# Side-chain preferences at a nanobody interface with a putative monooxygenase

The starting design is a 115-residue nanobody (VHH) modelled against a putative monooxygenase, at a site made of loops, helical segments and strands. All structures and binding changes described here are computational predictions rather than experimental observations.

Target sequence: MTTQFPRIVHVDDAEPNRRRGGDLRAMLTPTAVGATSGFMGLAIVQPGERIGEHYHPYSEEFVYVVCGDLEVDLDGVPHALGPDQGLMIPVDMRHRFRNVGRTEARMVFHLGPLAPRPDLGHVDTEETPRALPPEHAEVTS

Starting nanobody: QLQLVESGGGLVQAGGSMRLSCAASRNLDGYYVGWHRQAPGKQRELVAKIFDDDTDYADSVKGRFTISRDNTKNTVYLQMNSLKVEDTAVYYCAALEFGGWNEYWGQGTQVTVSS

Co-folded model of the target and the binder:
């Protein structure tokens, strides 16, 4: 029994990962689809959330913003990043994504080439990110 | 999704040997697999890891523990020799794929080393 066509992956088939903040879904990976040159997925970031600062020792990171208003901190320097904009983050450059808008942000990410091992793929450079409260979550009680 | 089940733990006398198994519900090619342990009142620590044929060990277990993989059985093993009372812990296997996003853990198996 052999599949003759590449598998199509829906974002809901990927498990959410919130370790770095946001909701990160690696969808097109070596283990999921047999990818050999890199991996790709979707980052989903709610208003006031961030994807904590890190860098990739072996991979370039390509991103494309589908919707929402982000800021990306590149080696500590903030840059606006919004819908239909793309960015390539070089190897070893520290980056953090923050949703500075009022609606959900969605960003496609792709990393390549693969690190030699999965545990070498990233280096976190800050503690667990703290999400800002939703605008309507304040007050009462 | 990927399920991991540890087995092989139990009671053993100091100086003895024991082999733990981590059986996976699917092929582990492309996964970085590690054995971790957590002793009572202590933080969980990585003791051995394997990716393809590349292995590494914590200093506290080097020369005594050996991690290995049988790809035909979707299983990763931890051979533990010259066991010490301080090796007493719950042992967990964990698997990580590229992206660092899908970390999978087993439920653990108790290893108790008596003097």
């Amino acid at each position: 029994m052999t599949t003759q066509f590449p598998r199509i992956v829906h974002v809901d088939d990927a498990e959410p990962n919130r370790r770095r903040g946001g909701d990160l879904r690696a969808m097109l990976t070596p283990t999921a689809v047999g990818a050999t040159s890199g991996f790709m997925g979707l980052a989903i970031v709610q208003p006031g959330e961030r994807i904590g600062e890190h860098y990739h020792p072996y991979s370039e990171e390509f991103v494309y913003v589908v919707c929402g208003d982000l800021e990306v901190d590149l080696d500590g320097v903030p840059h606006a990043l919004g819908p239909d904009q793309g960015l390539m983050i070089p190897v070893d450059m520290r980056h953090r994504f923050r949703n500075v808008g009022r609606t959900e942000a969605r960003m496609v990410f792709h990393l390549g080439p693969l690190a030699p091992r999965p545990d070498l793929g990233h280096v976190d450079t800050e503690e667990t990110p703290r999400a800002l409260p939703p605008e309507h979550a304040e007050v009462t009680s | 999704q990927l399920q991991l089940v540890e087995s092989g733990g139990g009671l053993v006398q100091a100086g003895g040997s024991m082999r733990l198994s981590c059986a996976a519900s699917r092929n582990l090619d492309g996964y970085y697999v590690g054995w971790h342990r957590q002793a009572p009142g202590k933080q969980r620590e990585l003791v051995a890891k394997i990716f393809d044929d590349d292995t590494d060990y914590a200093d506290s277990v080097k020369g005594r523990f050996t991690i290995s993989r049988d790809n035909t059985k979707n299983t990763v093993y931890l051979q533990m020799n010259s066991l010490k009372v301080e090796d007493t812990a719950v042992y967990y296997c964990a698997a990580l794929e590229f992206g660092g996003w899908n970390e999978y853990w087993g439920q653990g198996t108790q290893v108790t080393v008596s003097s």

Residues are numbered sequentially along each chain, not by an antibody scheme. Binder residues Y32, F51, L96 and F98 gather around target R117, P118 and D119, while binder D54 and K49 form salt bridges with R117 and D119, respectively. Binder R26, Y31 and E97 meet target T31. Further along CDR3, W101, E103 and Y104 reach the target stretch from E15 to L24. Each mutant is compared with the parent, meaning the best design up to that point.

## Contacts around target P118 and T31

The first mutant carries F51->I in CDR2, replacing a ring that rests on target R117 and P118. The substitution is predicted to weaken binding greatly, and the complex cannot be modelled reliably. Isoleucine remains hydrophobic, so the loss may lie in the flat aromatic face, which suits packing against arginine and proline.

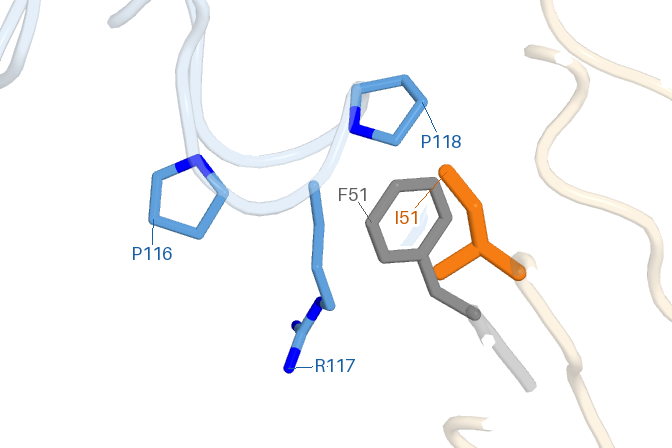
Binder F51->I beside target P116, R117 and P118, with the old side chain in gray, the new one in orange and target residues in blue. Each close-up shows one of several predicted models, with close polar atoms joined by dashes; the text goes by what most predictions agree on, which may be fewer bonds.

In CDR1, R26->A replaces an arginine that hydrogen-bonds to the backbone of target T31. Predicted binding is much weaker, with no dependable placement of the nanobody. Alanine has neither the reach nor a side-chain donor for that bond, which may help anchor CDR1.

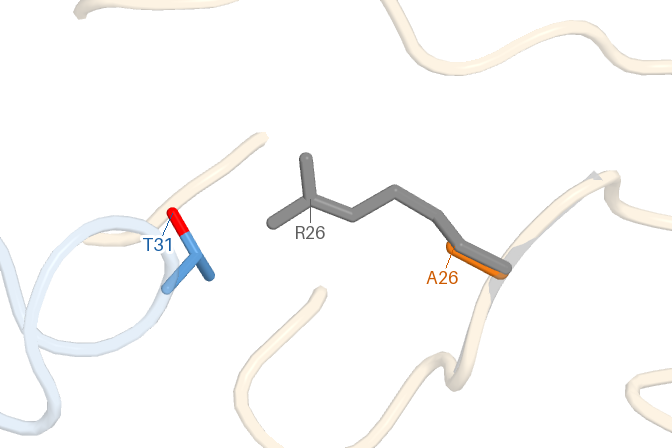
Binder R26->A near target T31, with the mutant laid onto the parent's pose.

F98->T and Y104->N together alter CDR3, where F98 lies against target P30, L114, A115, R117 and P118, and Y104 against target E15. The pair is predicted to weaken binding sharply and leaves the binding mode uncertain. Threonine is probably too small to cover the surface beneath F98, although the effects of the substitutions cannot be separated.

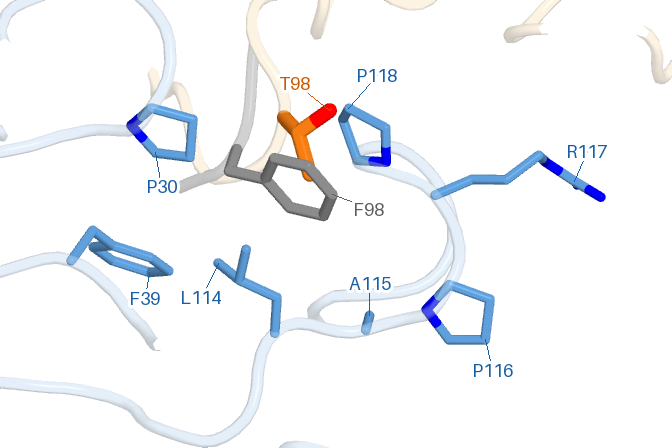
Binder F98->T among target P30, F39 and L114 through P118.

F98->Y adds a hydroxyl to the same binder ring, between target P30 and the segment from L114 to P118. This is predicted to strengthen binding, and the mutant becomes the parent. The nanobody shifts, and Y98 keeps the earlier packing, reaches target F39 and hydrogen-bonds to the backbone of target A115 and P116. Tyrosine likely suits the site because it covers nonpolar surface while also satisfying the loop's polar backbone.

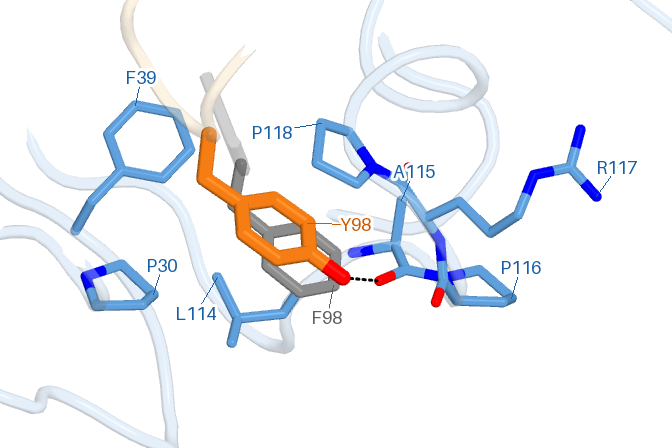
Binder F98->Y with target P30, F39 and the segment from L114 to P118.

Y98->L exchanges that ring, with its packing and backbone hydrogen bonds, for a branched aliphatic side chain. A large loss of binding is predicted, and no reliable pose emerges. Hydrophobicity alone appears insufficient here, since leucine lacks the length, flat shape and hydroxyl of tyrosine.

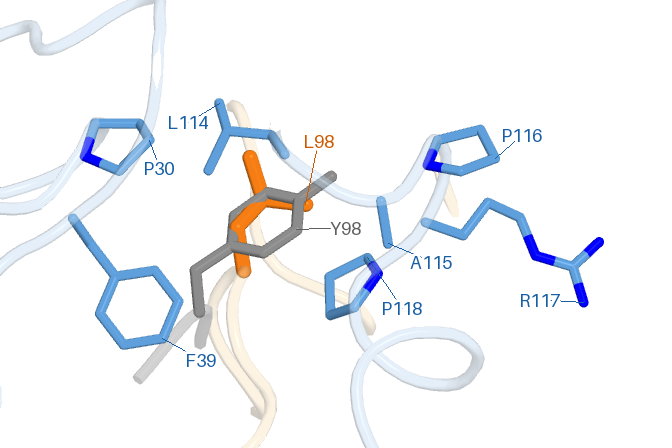
Binder Y98->L shown against target P30, F39 and L114 through P118.

## CDR3 along the target strands and the N17 loop

The next mutant combines E97->D with W101->M. In the parent, binder E97 hydrogen-bonds to target T31, and W101 contacts target N17, R20, F39, F109 and H122. The combination is predicted to weaken binding. In a shifted pose, D97 only grazes target T29, T31 and P118. M101 lies on target L24, A26, F109 and H122, and the backbones of binder G100 and M101 bond to target N17. The shorter acid's lost hydrogen bond may be responsible, but so may removal of the tryptophan.

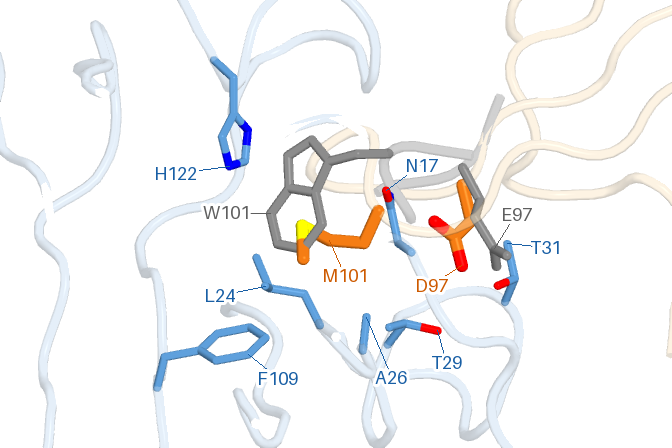
Binder W101->M and E97->D with target N17, L24, A26, T29, T31, F109 and H122.

Y98->H and G99->K change the tyrosine bonded to target A115 and P116, along with a glycine that lightly brushes target A26 and F39. Together they are predicted to weaken binding severely, and the model gives no trustworthy complex. Histidine is shorter and more polar than tyrosine, while lysine brings bulk and charge toward a nonpolar surface. Either could be costly.

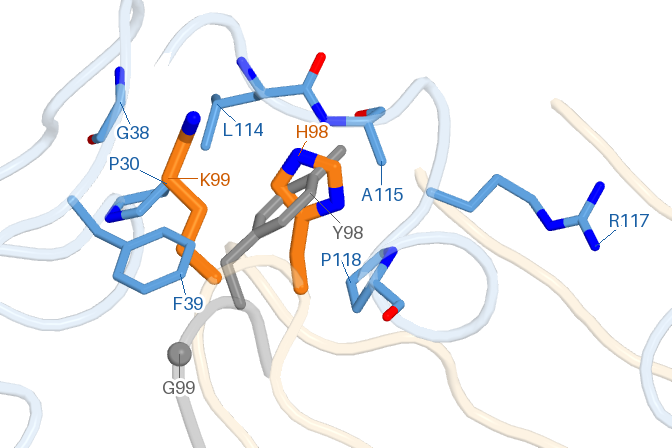
Binder Y98->H and G99->K laid onto the parent's pose, near target P30, G38, F39, L114, A115, R117 and P118.

G100->P and W101->T replace a glycine in marginal contact with target N17 and the tryptophan spanning target N17, R20, F39, F109 and H122. Predicted binding strengthens, and both substitutions are carried forward. P100 sits on target N17, L24 and A26, while T101 touches target R19 and hydrogen-bonds to R20. Both bond through their backbones to target N17, which also gains a hydrogen bond from binder N102, although binder Y98 loses contact with target F39. Proline may stiffen CDR3 and threonine may suit the polar neighbours, but neither is tested alone.

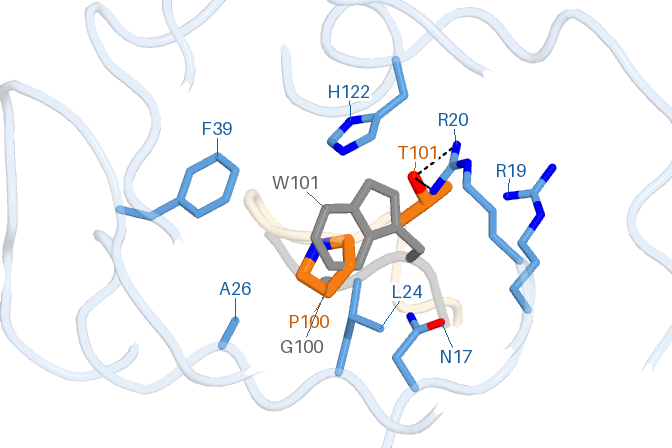
Binder G100->P and W101->T with target N17, R19, R20, L24, A26, F39 and H122.

## The edge of the target R117 to D119 segment

K49->Y removes a CDR2 positive charge that, in this parent, lies near the similarly charged target R117. The substitution is predicted to weaken binding. Y49 finds no stable partner, and the nanobody moves. Binder Y98 gains target F39 and binder T101 gains target P118, but binder Q1, Y32 and F51 lose their packing on target E15, D119 and R117, respectively. Any relief of repulsion seems outweighed by this rearrangement. The lysine may also offset target D119, its salt-bridge partner in the starting design.

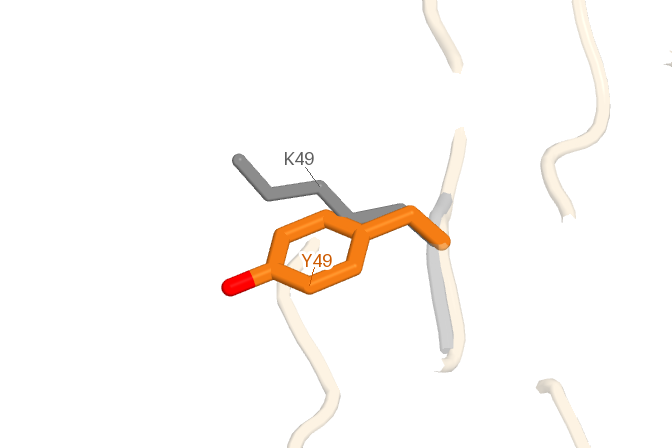
Binder K49->Y, with the parent laid onto the mutant's pose.

L96->F enlarges a CDR3 side chain that nestles against target P118 and D119. Weaker binding is predicted. F96 makes only glancing contact with P118, although binder Y98 regains target F39. The rigid ring probably cannot settle into the space that leucine fills.

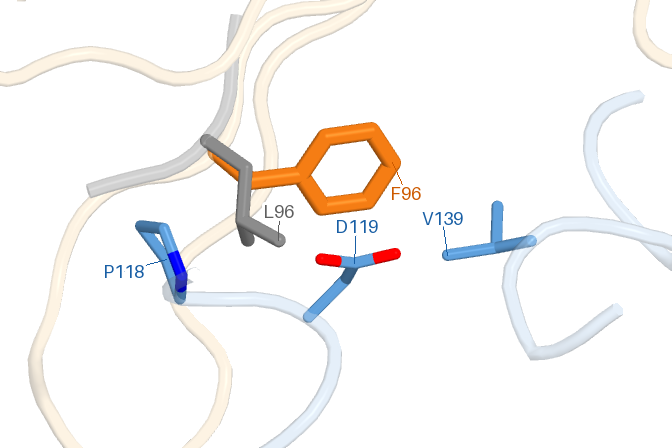
Binder L96->F near target P118, D119 and V139.

## CDR1 and CDR3 across the site, from target E15 to D119

Y31->F and Y104->K come as a pair. Binder Y31 rests on target T31, while binder Y104 both touches and hydrogen-bonds to target E15. This mutant is predicted to strengthen binding and becomes the parent. F31 retains the T31 contact, and K104 forms a salt bridge with E15. Elsewhere, binder E97 gains packing on target T31, binder P100 trades target N17 for F39 and F109, and binder T101 leaves target R19. The charge pairing is a plausible source of the gain, though its share is not isolated.

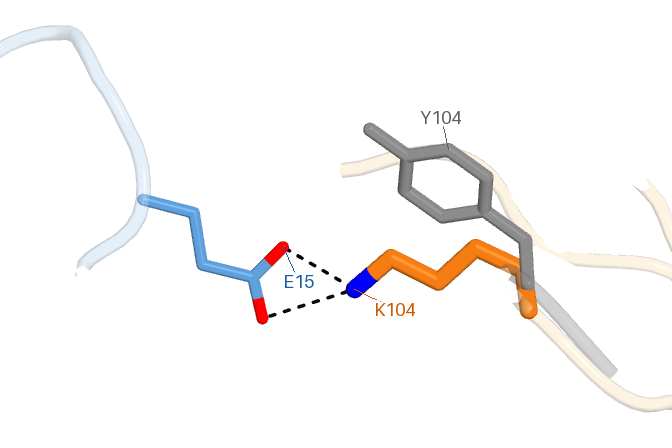
Binder Y104->K beside target E15.

N102->L replaces a binder amide that hydrogen-bonds to target E15, N17 and the backbone of P16. Predicted binding is essentially unchanged, so the parent keeps N102. L102 leans on target N17, and a backbone bond to N17 passes from binder T101 to P100. Binder W105 gains contact with target P134, while binder Y32 loses target R117. The new packing may compensate for polar bonds that contribute little when they compete with water.

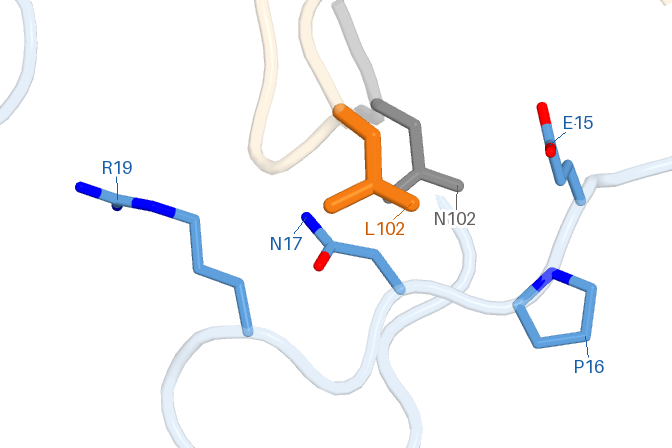
Binder N102->L with target E15, P16, N17 and R19.

Y98->V with N102->R alters both the ring lodged between target P30 and P118 and the amide bonded to target E15 through N17. The mutant is predicted to weaken binding greatly, and its position on the target is unresolved. Given the earlier leucine result at binder position 98, losing the ring could be explanation enough. The effect of the arginine remains unknown.

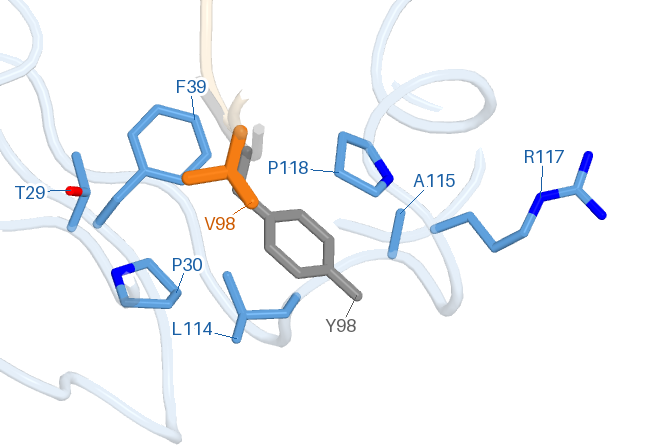
Binder Y98->V among target T29, P30, F39, L114, A115, R117 and P118.

G99->Q adds a side chain where the binder only skims target F39. Binding is predicted to be far weaker. Q99 nevertheless contacts target F39 and H122 and hydrogen-bonds to the latter, while binder P100 loses F39. These contacts do not explain so large a loss. One possibility is that the loop needs a backbone conformation readily available only to glycine.

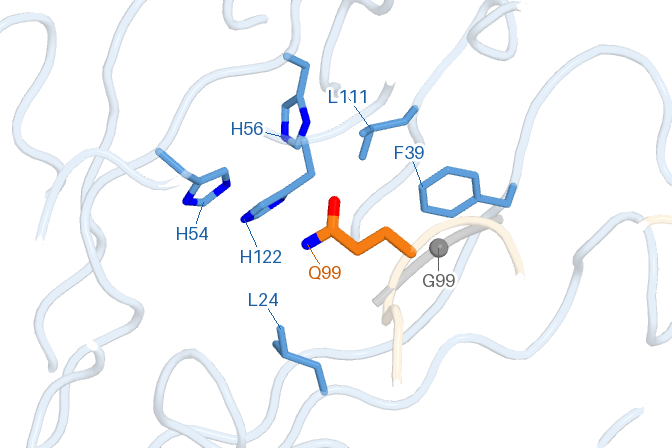
Binder G99->Q with target L24, F39, H54, H56, L111 and H122.

F31->R and Y98->L replace the CDR1 ring on target T31 and the CDR3 tyrosine bonded to target A115 and P116. The prediction is a steep weakening of binding, without a credible bound arrangement. This agrees with Y98->L alone in an earlier parent, so it says little about arginine at binder position 31.

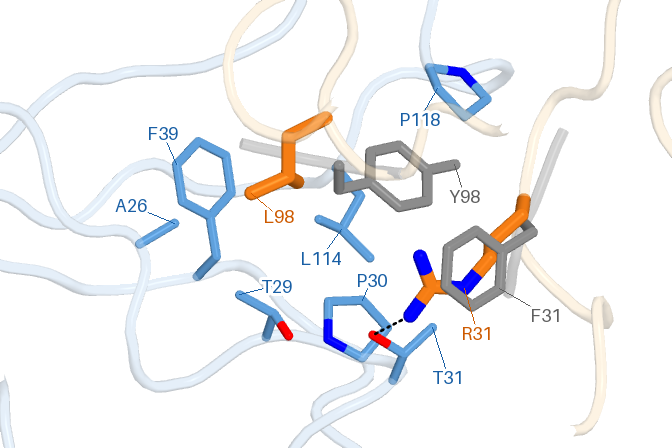
Binder Y98->L and F31->R near target A26, T29, P30, T31, F39, L114 and P118.

Y32->F removes the hydroxyl from a CDR1 ring lying across target R117, P118 and D119. It is predicted to leave binding about the same and is not carried forward. F32 touches the same residues, suggesting that the hydroxyl contributes little.

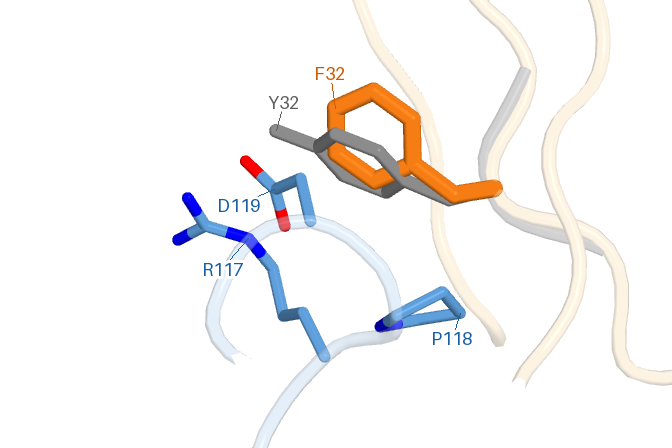
Binder Y32->F against target R117, P118 and D119.

Y32->L replaces that whole ring, on the same target R117 to D119 surface, with a smaller aliphatic group. The substitution is predicted to strengthen binding and is kept in the parent. L32 preserves the packing, and binder D56 gains a salt bridge with target R117. Because phenylalanine makes no appreciable difference, the benefit may come from removing the ring and giving R117 room to approach the CDR2 acid.

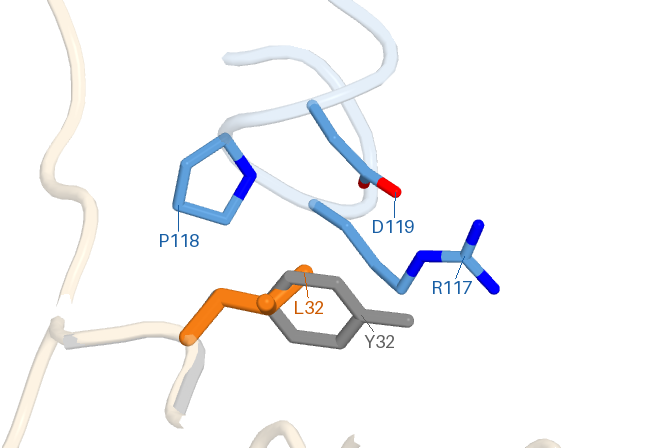
Binder Y32->L against target R117, P118 and D119.

In this parent, Y98->L again replaces the tyrosine that contacts target P30, L114, A115, R117 and P118 and bonds to the loop backbone. It is predicted to weaken binding. The pose shifts, and L98 reaches only target P30, R117 and P118, without the hydrogen bonds. Binder L32 and D54 lose their packing and salt bridge with target R117, and binder P100 leaves target L24. New contacts with target E15 and T29 apparently fail to compensate. The penalty is smaller than in the earlier parent, but leucine again seems too short for the site.

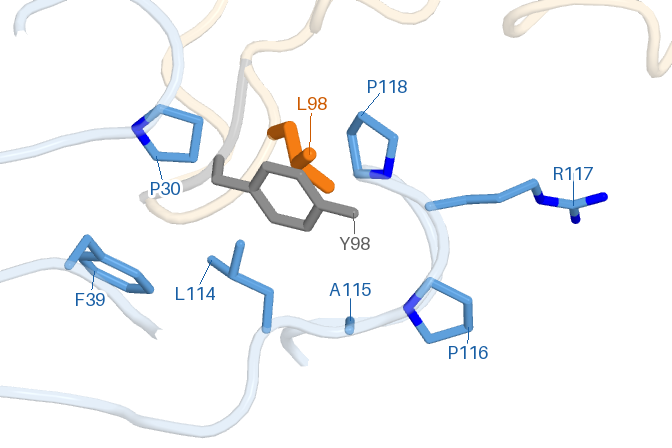
Binder Y98->L beside target P30, F39 and the stretch from L114 to P118.

## The interface as a whole

The best design carries Y31->F, Y32->L, F98->Y, G100->P, W101->T and Y104->K, and is predicted to bind much more strongly than the starting nanobody.

Final nanobody: QLQLVESGGGLVQAGGSMRLSCAASRNLDGFLVGWHRQAPGKQRELVAKIFDDDTDYADSVKGRFTISRDNTKNTVYLQMNSLKVEDTAVYYCAALEYGPTNEKWGQGTQVTVSS

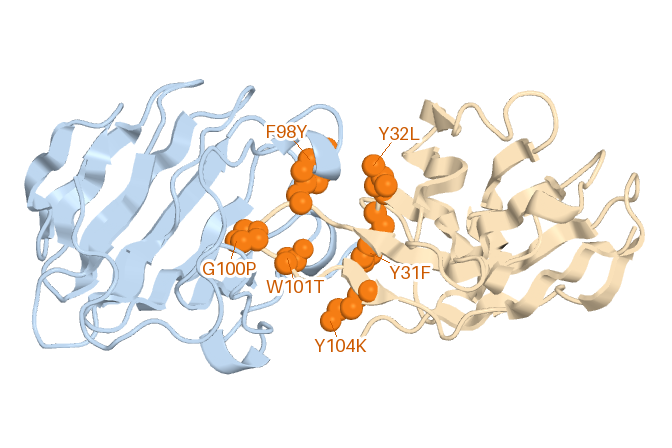
The whole final complex, with the target in pale blue, the binder in pale orange and side chains that differ from the start as orange spheres.

The predictions favor a binder that closely surrounds target L114 through D119. Tyrosine is preferred at binder position 98, where it combines ring packing with hydrogen bonds to the target backbone. Nearby, shape appears to matter more than size, with phenylalanine preferred at binder position 51 and leucine at 32 and 96. Binder D54 and D56 complement target R117, K49 pairs with target D119, and R26 and E97 supply long polar side chains that reach target T31.

Along CDR3, the predictions favor glycine at 99, proline at 100 over the target's nonpolar strand residues, threonine at 101 beside target N17, and lysine at 104 opposite target E15. Support for the last three, as for binder F31, comes only from paired substitutions. Binder position 102 accepts either asparagine or leucine. The changes to avoid are aliphatic replacements for the rings at binder positions 51 and 98, truncation of R26, an aromatic ring at 49 or 96, and a long side chain at 99.